Uracil-DNA glycosylase poses a problem of mixed chemistry. The site considered here is largely made of loops, with aromatic and aliphatic side chains lying among charges of both signs. A binder has to cover the nonpolar patches while offering partners to the polar groups it takes away from water.

Target sequence: MVCKWYELCPIKKFTDEGLLESRWVEEYCKKKDGYKRCERYRLEEKGVYHSDYMLPDGKIDENLKISAGRGI

Starting binder: NEEELSEKQKRFIKRIYRILERLQEEFRRSEFQSEEDEEIYEKISYLKRQVKFVLKSNSSKEALKRVIKFLKTNKKLYRLIIKAQ

Structure prediction before any mutation:
């Protein structure tokens, strides 16, 4: 099963825009049961706030935050 | 199964989504002067995703409860939403 949040997730958006490597989507979002290892998925299921720039491994990507700018 | 949202609840969530779109655009056009402004902008983006998920999935009252809980813990954002109605 693939991640039910995929179509709405910032990880997809940034990948589509070319701001983020495709490996995150491939390894977590679209890989069968990959979402079970995704920190974003765990927090979404609990309704816990998390940054749009937090990667599936739970780390905030400062370069992504800079590249996306204030007007995202 | 799961208890589906009433038509009144669906209309409420749809209204919140529209308000969040307007607030997001307003913040995008403004110059951020503080980390607080930037934090609110990020929370608008987060809440908009939660609300859209509720609308898209035709979700249970459980998903609605999570949206309400977020508003209760983010009162400044909630007040902005109320003023924007």
């Amino acid at each position: 099963m693939v991640c039910k949040w995929y179509e709405l997730c910032p990880i997809k958006k940034f990948t589509d825009e070319g701001l983020l490597e495709s490996r995150w989507v491939e390894e977590y979002c679209k890989k069968k049961d990959g979402y079970k290892r995704c920190e974003r998925y765990r927090l979404e299921e609990k309704g816990v706030y998390h940054s749009d720039y937090m990667l599936p491994d739970g780390k905030i990507d400062e370069n992504l935050k800079i590249s996306a700018g204030r007007g995202i | 199964n799961e208890e589906e949202l009433s038509e009144k609840q669906k209309r409420f969530i749809k209204r919140i989504y529209r308000i969040l779109e307007r607030l997001q655009e307003e913040f995008r056009r403004s110059e951020f002067q503080s980390e607080e402004d930037e934090e609110i902008y990020e929370k608008i983006s987060y809440l908009k995703r939660q609300v859209k998920f509720v609308l898209k999935s035709n979700s249970s009252k459980e998903a609605l409860k999570r949206v309400i809980k977020f508003l209760k813990t983010n009162k400044k954002l909630y007040r902005l939403i109320i003023k924007a109605q």

The binder is a helical miniprotein of 85 residues that meets the target mainly through helix 2. All structures and changes in binding below come from computation, not measurement. Each candidate edits the baseline, the best design so far. Target residues are always labelled as such, and all others belong to the binder.

## Candidate 1: R28E, F32E

R28 in helix 1 grazes target I72, and F32 in the following loop rests on target R70. With both changed to glutamate, the binder is predicted to bind about as avidly as the baseline.

E28 brushes target R70, while E32 has no lasting contact. Neither acid forms a salt bridge, so a nearby opposite charge does not guarantee pairing. The edits are dropped.

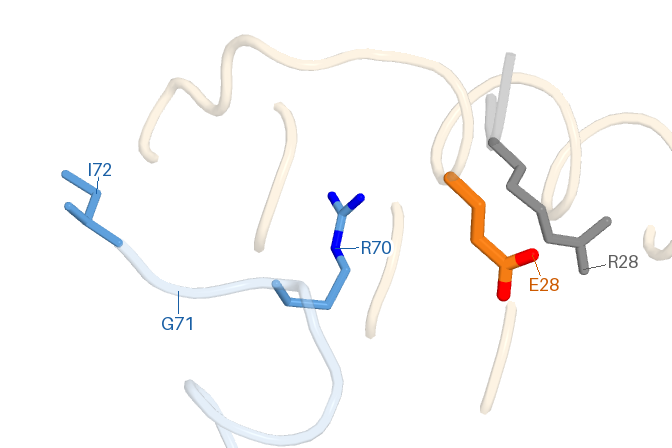
R28E is shown near target R70, G71 and I72, with the old side chain gray, the new one orange and target residues blue. In every panel, a dashed line is a polar contact in that particular model; a bond that most other predictions lack is treated as absent in the text.

## Candidate 2: F32M, F70R

F32 lies against target R70, and F70 in helix 3 against target Y49. After F32M and F70R, the interface is expected to be far less stable.

The binder cannot be placed reliably, leaving no contacts to interpret. Trading an aromatic neighbor of target Y49 for a charge may be costly, but neither edit is isolated. Both are discarded.

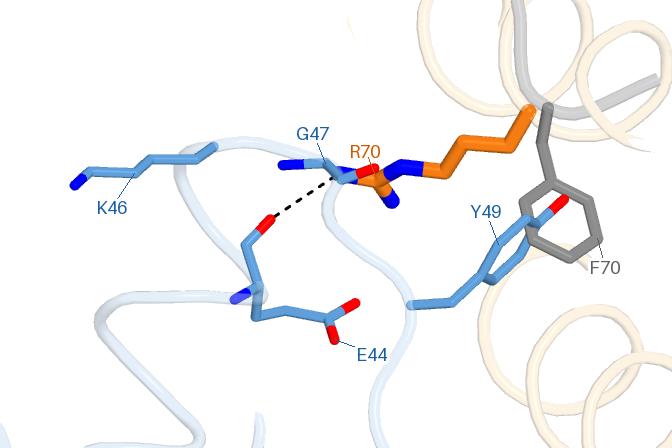
F70R is shown with target E44, K46, G47 and Y49.

## Candidate 3: F53M

F53 in helix 2 covers target K4, W5 and L8. With methionine in its place, the modelled binder engages the target better than the baseline does.

M53 keeps target W5 and L8, and its flexible, nonpolar chain may fit them more easily than a rigid ring. Elsewhere, Y46 gains packing against target V48. F53M enters the baseline.

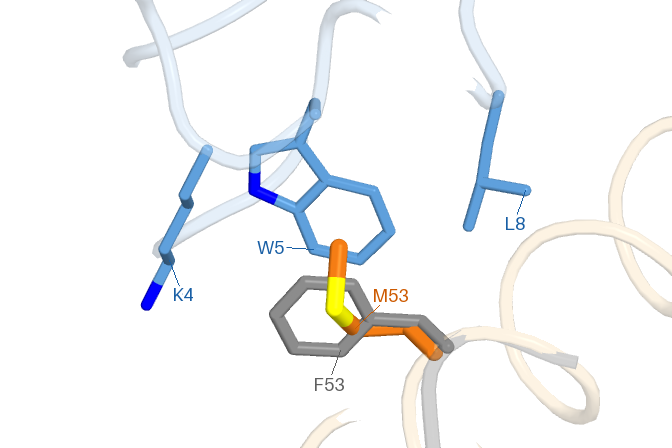
F53M is shown with target K4, W5 and L8.

## Candidate 4: E31G, F32P, Y46F

In the loop, E31 has no steady partner and F32 now only skims target R70. Y46 in helix 2 lies along target V48, Y49 and H50, hydrogen bonding to the backbone of the first. The edited binder is predicted to bind more avidly than the baseline.

F46 gives up that bond but spans target G47 through H50. P32 settles against target R70 and I72, while G31 makes only slight contact. Proline may shape the loop, and phenylalanine avoids burying a hydroxyl, but the credit cannot be divided. All three edits carry forward.

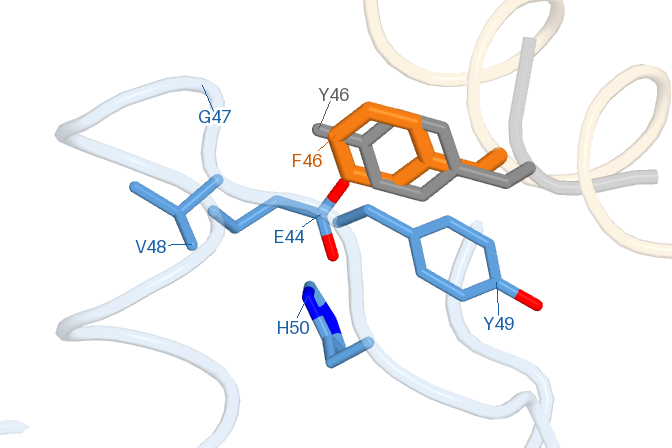
Y46F is shown with target E44 and G47 through H50.

## Candidate 5: S30M, R66N

S30 in helix 1 makes no lasting contact, and R66 in helix 3 leans on target K46. After S30M and R66N, the computed interface is more stable.

N66 hydrogen bonds to the backbone of target K46 and touches target G47, while E42 gains contacts with target S51 and Y53. A short amide plausibly suits this stretch of backbone, though M30, still without a partner, could act indirectly. Both edits join the baseline.

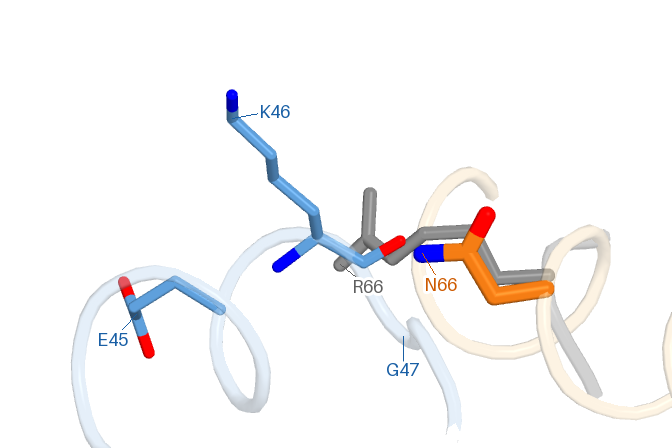
R66N is shown with target E45, K46 and G47.

## Candidate 6: R28E, G31P, N66H

R28 and G31 lightly touch target R70, and N66 bonds to the backbone of target K46. With these three edits in place, predicted engagement is worse than the baseline's.

H66 preserves the backbone bond, and E28 and P31 remain peripheral. However, E42 loses target S51, Y53 and K65, suggesting a cost paid away from the edited positions. The baseline stands.

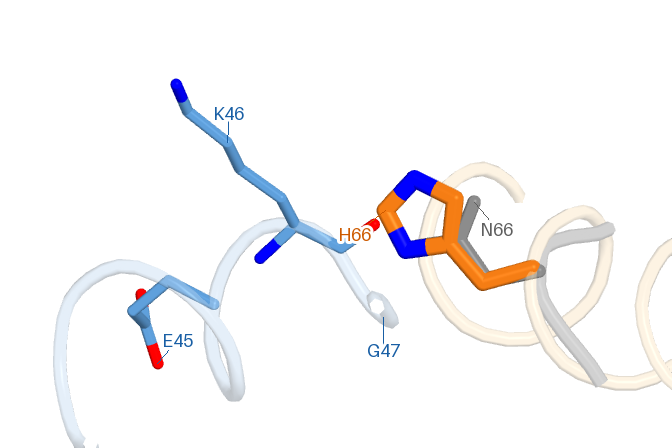
N66H is shown with target E45, K46 and G47.

## Candidate 7: P32E, E42Q, K52L

P32 rests on target R70 and G71, and K52 in helix 2 on target L8. E42, in the same helix, hydrogen bonds to target Y49 and S51, touches target Y53 and pairs with target K65. The edited binder is expected to bind less avidly than the baseline.

E32 keeps only target R70, and L52 stays on target L8. Neutral Q42 bonds to the backbone of target D52 but cannot form the salt bridge. Losing either that charge or the proline could matter. Nothing is kept.

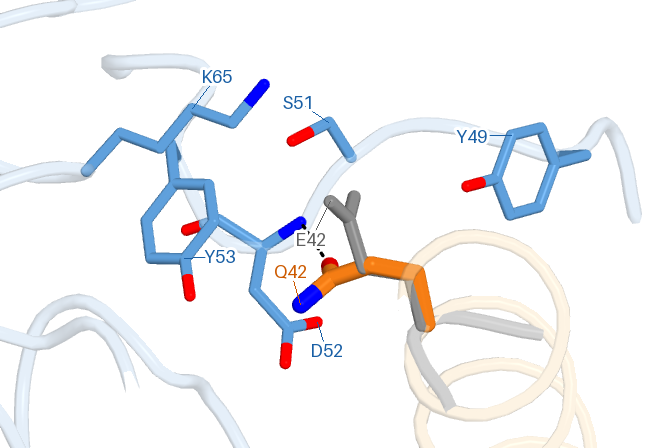
E42Q is shown with target Y49, S51, D52, Y53 and K65.

## Candidate 8: F46Y, K52R, F70D

F46 covers target G47 through H50, K52 meets target L8, and F70 meets target Y49. After these edits, the interface is predicted to be far less stable.

No dependable bound arrangement emerges. As in candidate 2, a charge replaces F70, which hints that this ring matters, although other edits accompany it both times. The baseline is unchanged.

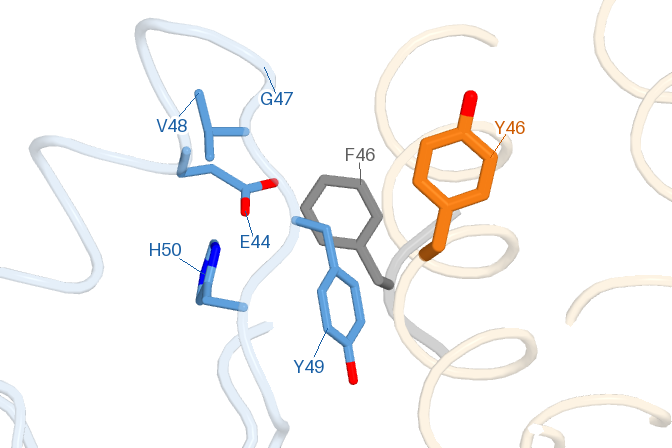
F46Y is shown with target E44 and G47 through H50.

## Candidate 9: K75P

K75 in helix 4 has no steady contact with the target. With proline there, the modelled binder engages the target about as well as the baseline does.

P75 also finds no partner. Proline tends to disrupt helices, but any distortion here is probably too remote to affect the interface. The edit is not adopted.

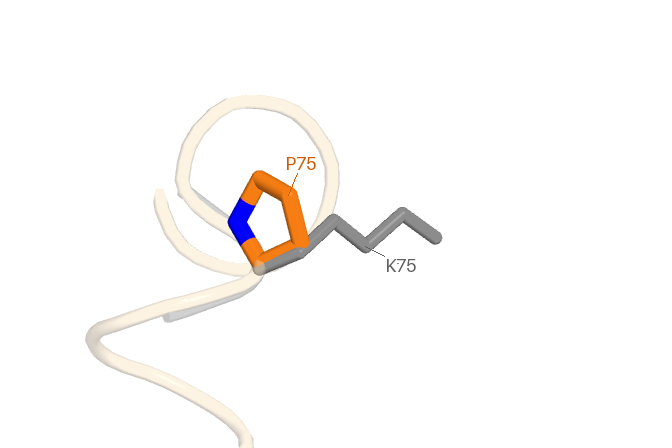
K75P is shown with no target residue close enough to draw.

## Candidate 10: E35L, E42Q

E35, early in helix 2, grazes target I72, while E42 links target Y49, S51, Y53 and K65. The binder with E35L and E42Q is predicted to bind about as avidly as the baseline.

L35 nestles against target I72. Q42 retains target Y53 and bonds to the backbone of target D52. These contacts may offset the lost salt bridge, or that bridge may be worth little. Neither edit is retained.

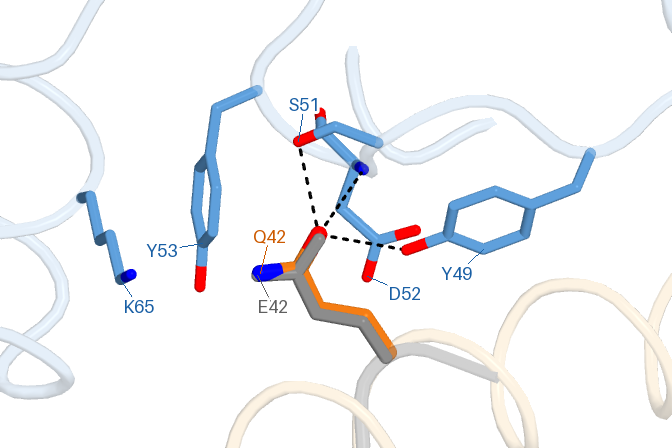
E42Q is shown among target Y49, S51, D52, Y53 and K65.

## Candidate 11: F27Y

F27 in helix 1 only just reaches target R70. After F27Y, the computed interface is about as stable as before.

Y27 makes a backbone hydrogen bond with target R70. Phenylalanine does the same in several earlier candidates, so the added hydroxyl probably offers little. F27 stays.

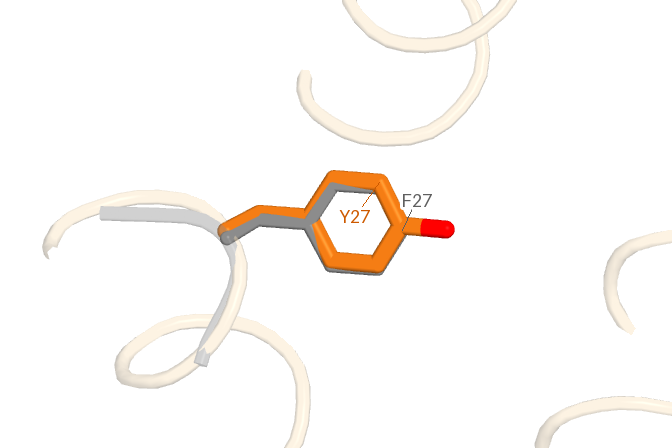
F27Y is shown with no target residue near enough to include.

## Candidate 12: K43V, S45R, Q50Y

Along helix 2, K43 lies against target Y49, S45 hydrogen bonds to target D52, and Q50 bonds to both side chain and backbone of target E44. With all three replaced, predicted engagement is far worse than the baseline's.

V43 keeps its predecessor's partner, and R45 gains a salt bridge to target D52. Yet Y50 merely rests on target G47, and E42 loses its hydrogen bonds to target Y49 and S51. Bulkier residues plausibly upset a closely fitted polar network, which a new salt bridge does not repair. The edits are dropped.

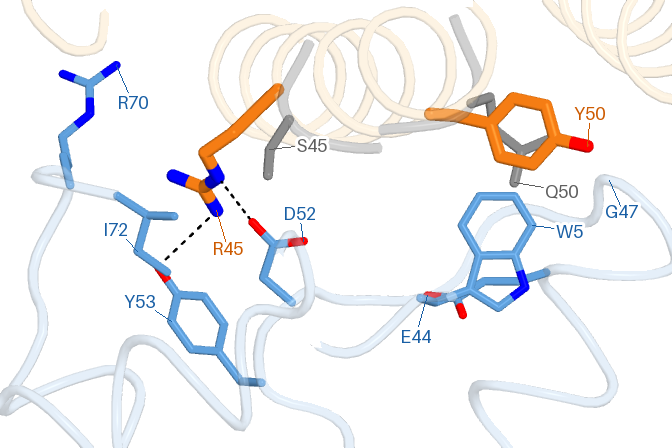
S45R and Q50Y are shown with target W5, E44, G47, D52, Y53, R70 and I72.

## Candidate 13: R28D, S34V, E42M

R28 brushes target R70, loop residue S34 brushes target I72, and E42 makes polar links to target Y49, S51 and K65. The edited binder is expected to bind less avidly than the baseline.

D28 loses touch and V34 remains marginal. M42 fits against target Y49, D52 and Y53 without those polar links, suggesting that packing alone is a poor substitute here. None of the edits carries forward.

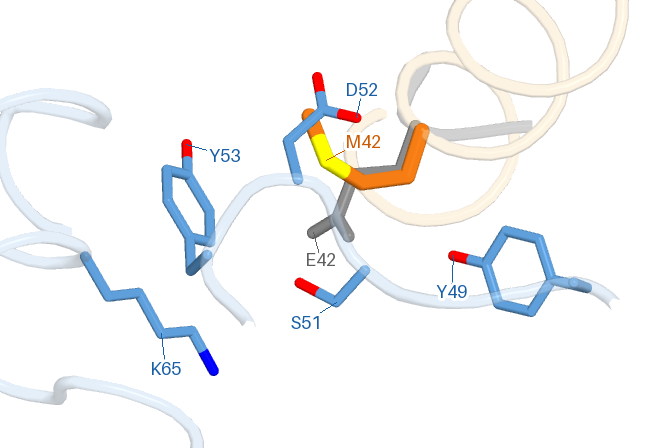
E42M is shown with target Y49, S51, D52, Y53 and K65.

## Candidate 14: P32Y, S45Y, Q50I

P32 sits on target R70 and G71, while S45 and Q50 hydrogen bond to target D52 and E44 respectively. After these edits, the modelled interface is far less stable.

Y32 lies on target G71 and I72, Y45 meets target R70, and I50 scarcely reaches target W5 and E44. E42 ends up near the like charge of target D52. As in candidate 12, losing the original hydrogen bonds at 45 and 50 is a likely cause. The baseline remains.

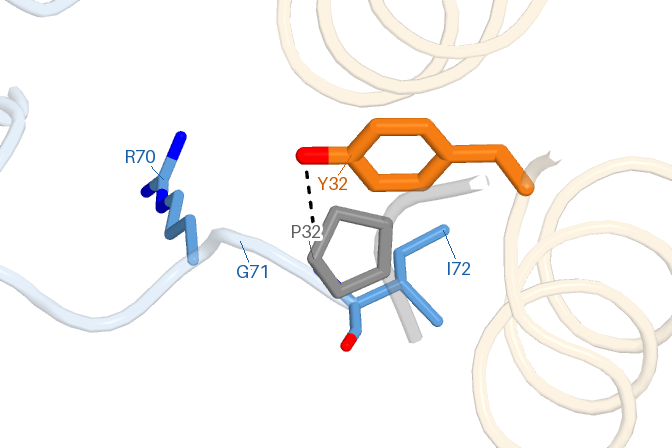
P32Y is shown with target R70, G71 and I72, with the old binder laid onto the new pose.

## Candidate 15: K52L

K52 rests against target L8. With leucine in its place, the target is predicted to be engaged about as well as by the baseline.

L52 makes the same contact, so lysine probably contributes through its hydrocarbon stem rather than its charge. This also makes K52L an unlikely sole cause of the decline in candidate 7. K52 is retained.

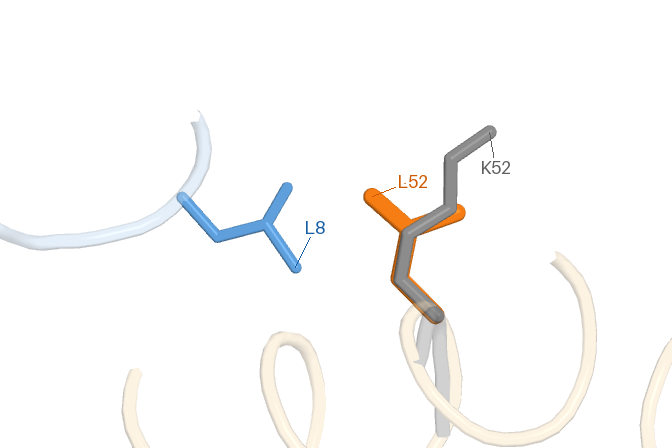
K52L is shown beside target L8.

## Candidate 16: P32R, F46Y, N66Q

P32 contacts target R70 and G71, F46 spans target G47 through H50, and N66 bonds to the backbone of target K46. The edited binder is predicted to bind less avidly than the baseline.

R32 hydrogen bonds to the target backbone at I72, and Y46 does so at target G47 and V48. Meanwhile, the longer Q66 loses its bond, and E38 loses its salt bridge with target R70. The new bonds, which must compete with water, apparently do not repay these losses. The edits are set aside.

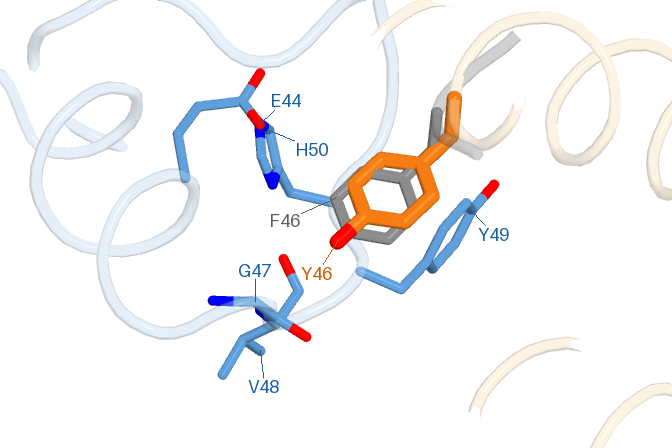
F46Y is shown beside target E44 and G47 through H50.

## Candidate 17: F27Y, K52L, K56Y

F27 skims target R70, K52 touches target L8, and K56 in helix 2 grazes target K4. After the three edits, the computed interface is less stable.

Y27 and L52 repeat their earlier contacts, Y56 finds no steady partner, and E42 loses target S51 and Y53. Since F27Y and K52L are each neutral alone, suspicion falls on K56Y or the combination, though the local contacts do not explain why. The baseline holds.

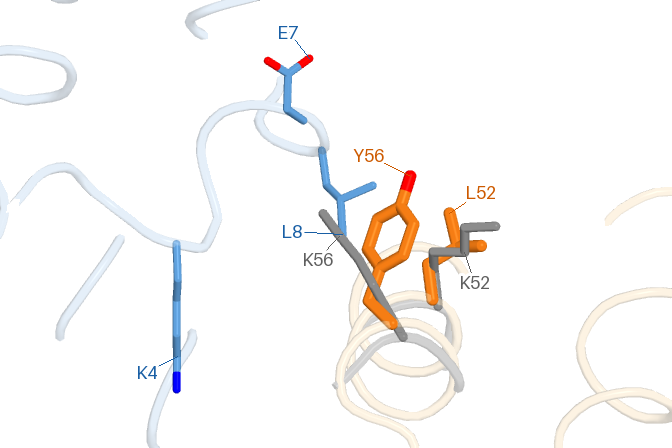
K52L and K56Y are shown with target K4, E7 and L8.

## Candidate 18: P32E, N66D

P32 lies on target R70 and G71, while N66 bonds to the backbone of target K46 and touches target G47. With acids at both positions, predicted engagement is far worse than the baseline's.

E32 and D66 make only glancing contacts. Aspartate resembles asparagine in size but lacks its side-chain hydrogen bond donor, which may explain the lost bond. Removing proline may also loosen the loop. Neither edit is kept.

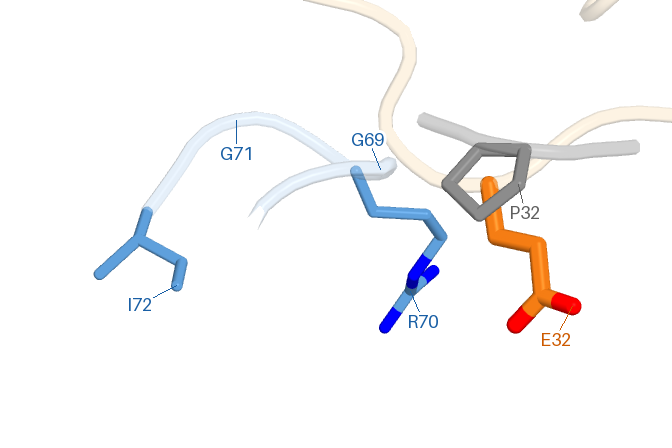
P32E is shown with target G69 through I72.

## What the predictions favor

The best design is candidate 5, which carries S30M, E31G, F32P, Y46F, F53M and R66N and is predicted to bind far better than the starting binder.

Final sequence: NEEELSEKQKRFIKRIYRILERLQEEFRRMGPQSEEDEEIYEKISFLKRQVKMVLKSNSSKEALKNVIKFLKTNKKLYRLIIKAQ

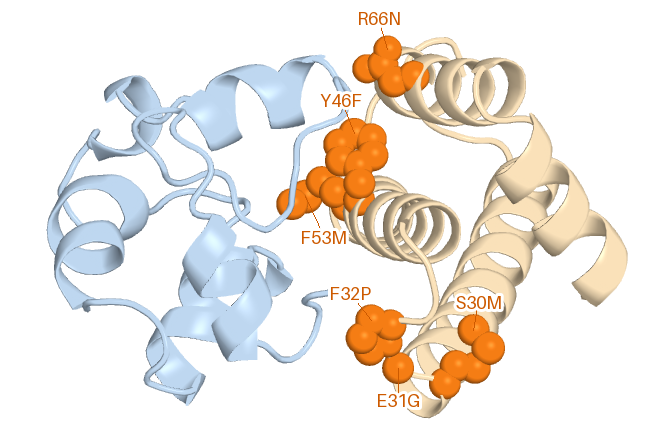
The final complex is shown with the target pale blue, the binder pale orange and the side chains that differ from the start as orange spheres.

Helix 2 carries most of this confidently modelled interface. The predictions favor nonpolar side chains at 46 and 53: phenylalanine along target G47 through H50, and methionine by target W5, the only gain traced to a single edit. Around them they favor polar partners, with S45 for target D52, Q50 for target E44, and glutamate or perhaps glutamine at 42. R49 forms salt bridges to both of those target acids, though it is never varied. At 52, lysine and leucine serve equally against target L8.

On the flanks, the predictions favor proline at 32 beside target R70, asparagine at 66 for the backbone of target K46, and phenylalanine at 70 against target Y49. Judging from combined edits, they disfavor charge at 70, aspartate at 66, replacement of P32, and bulky or nonpolar substitutes at 45 and 50, even where the substitutes make new contacts of their own.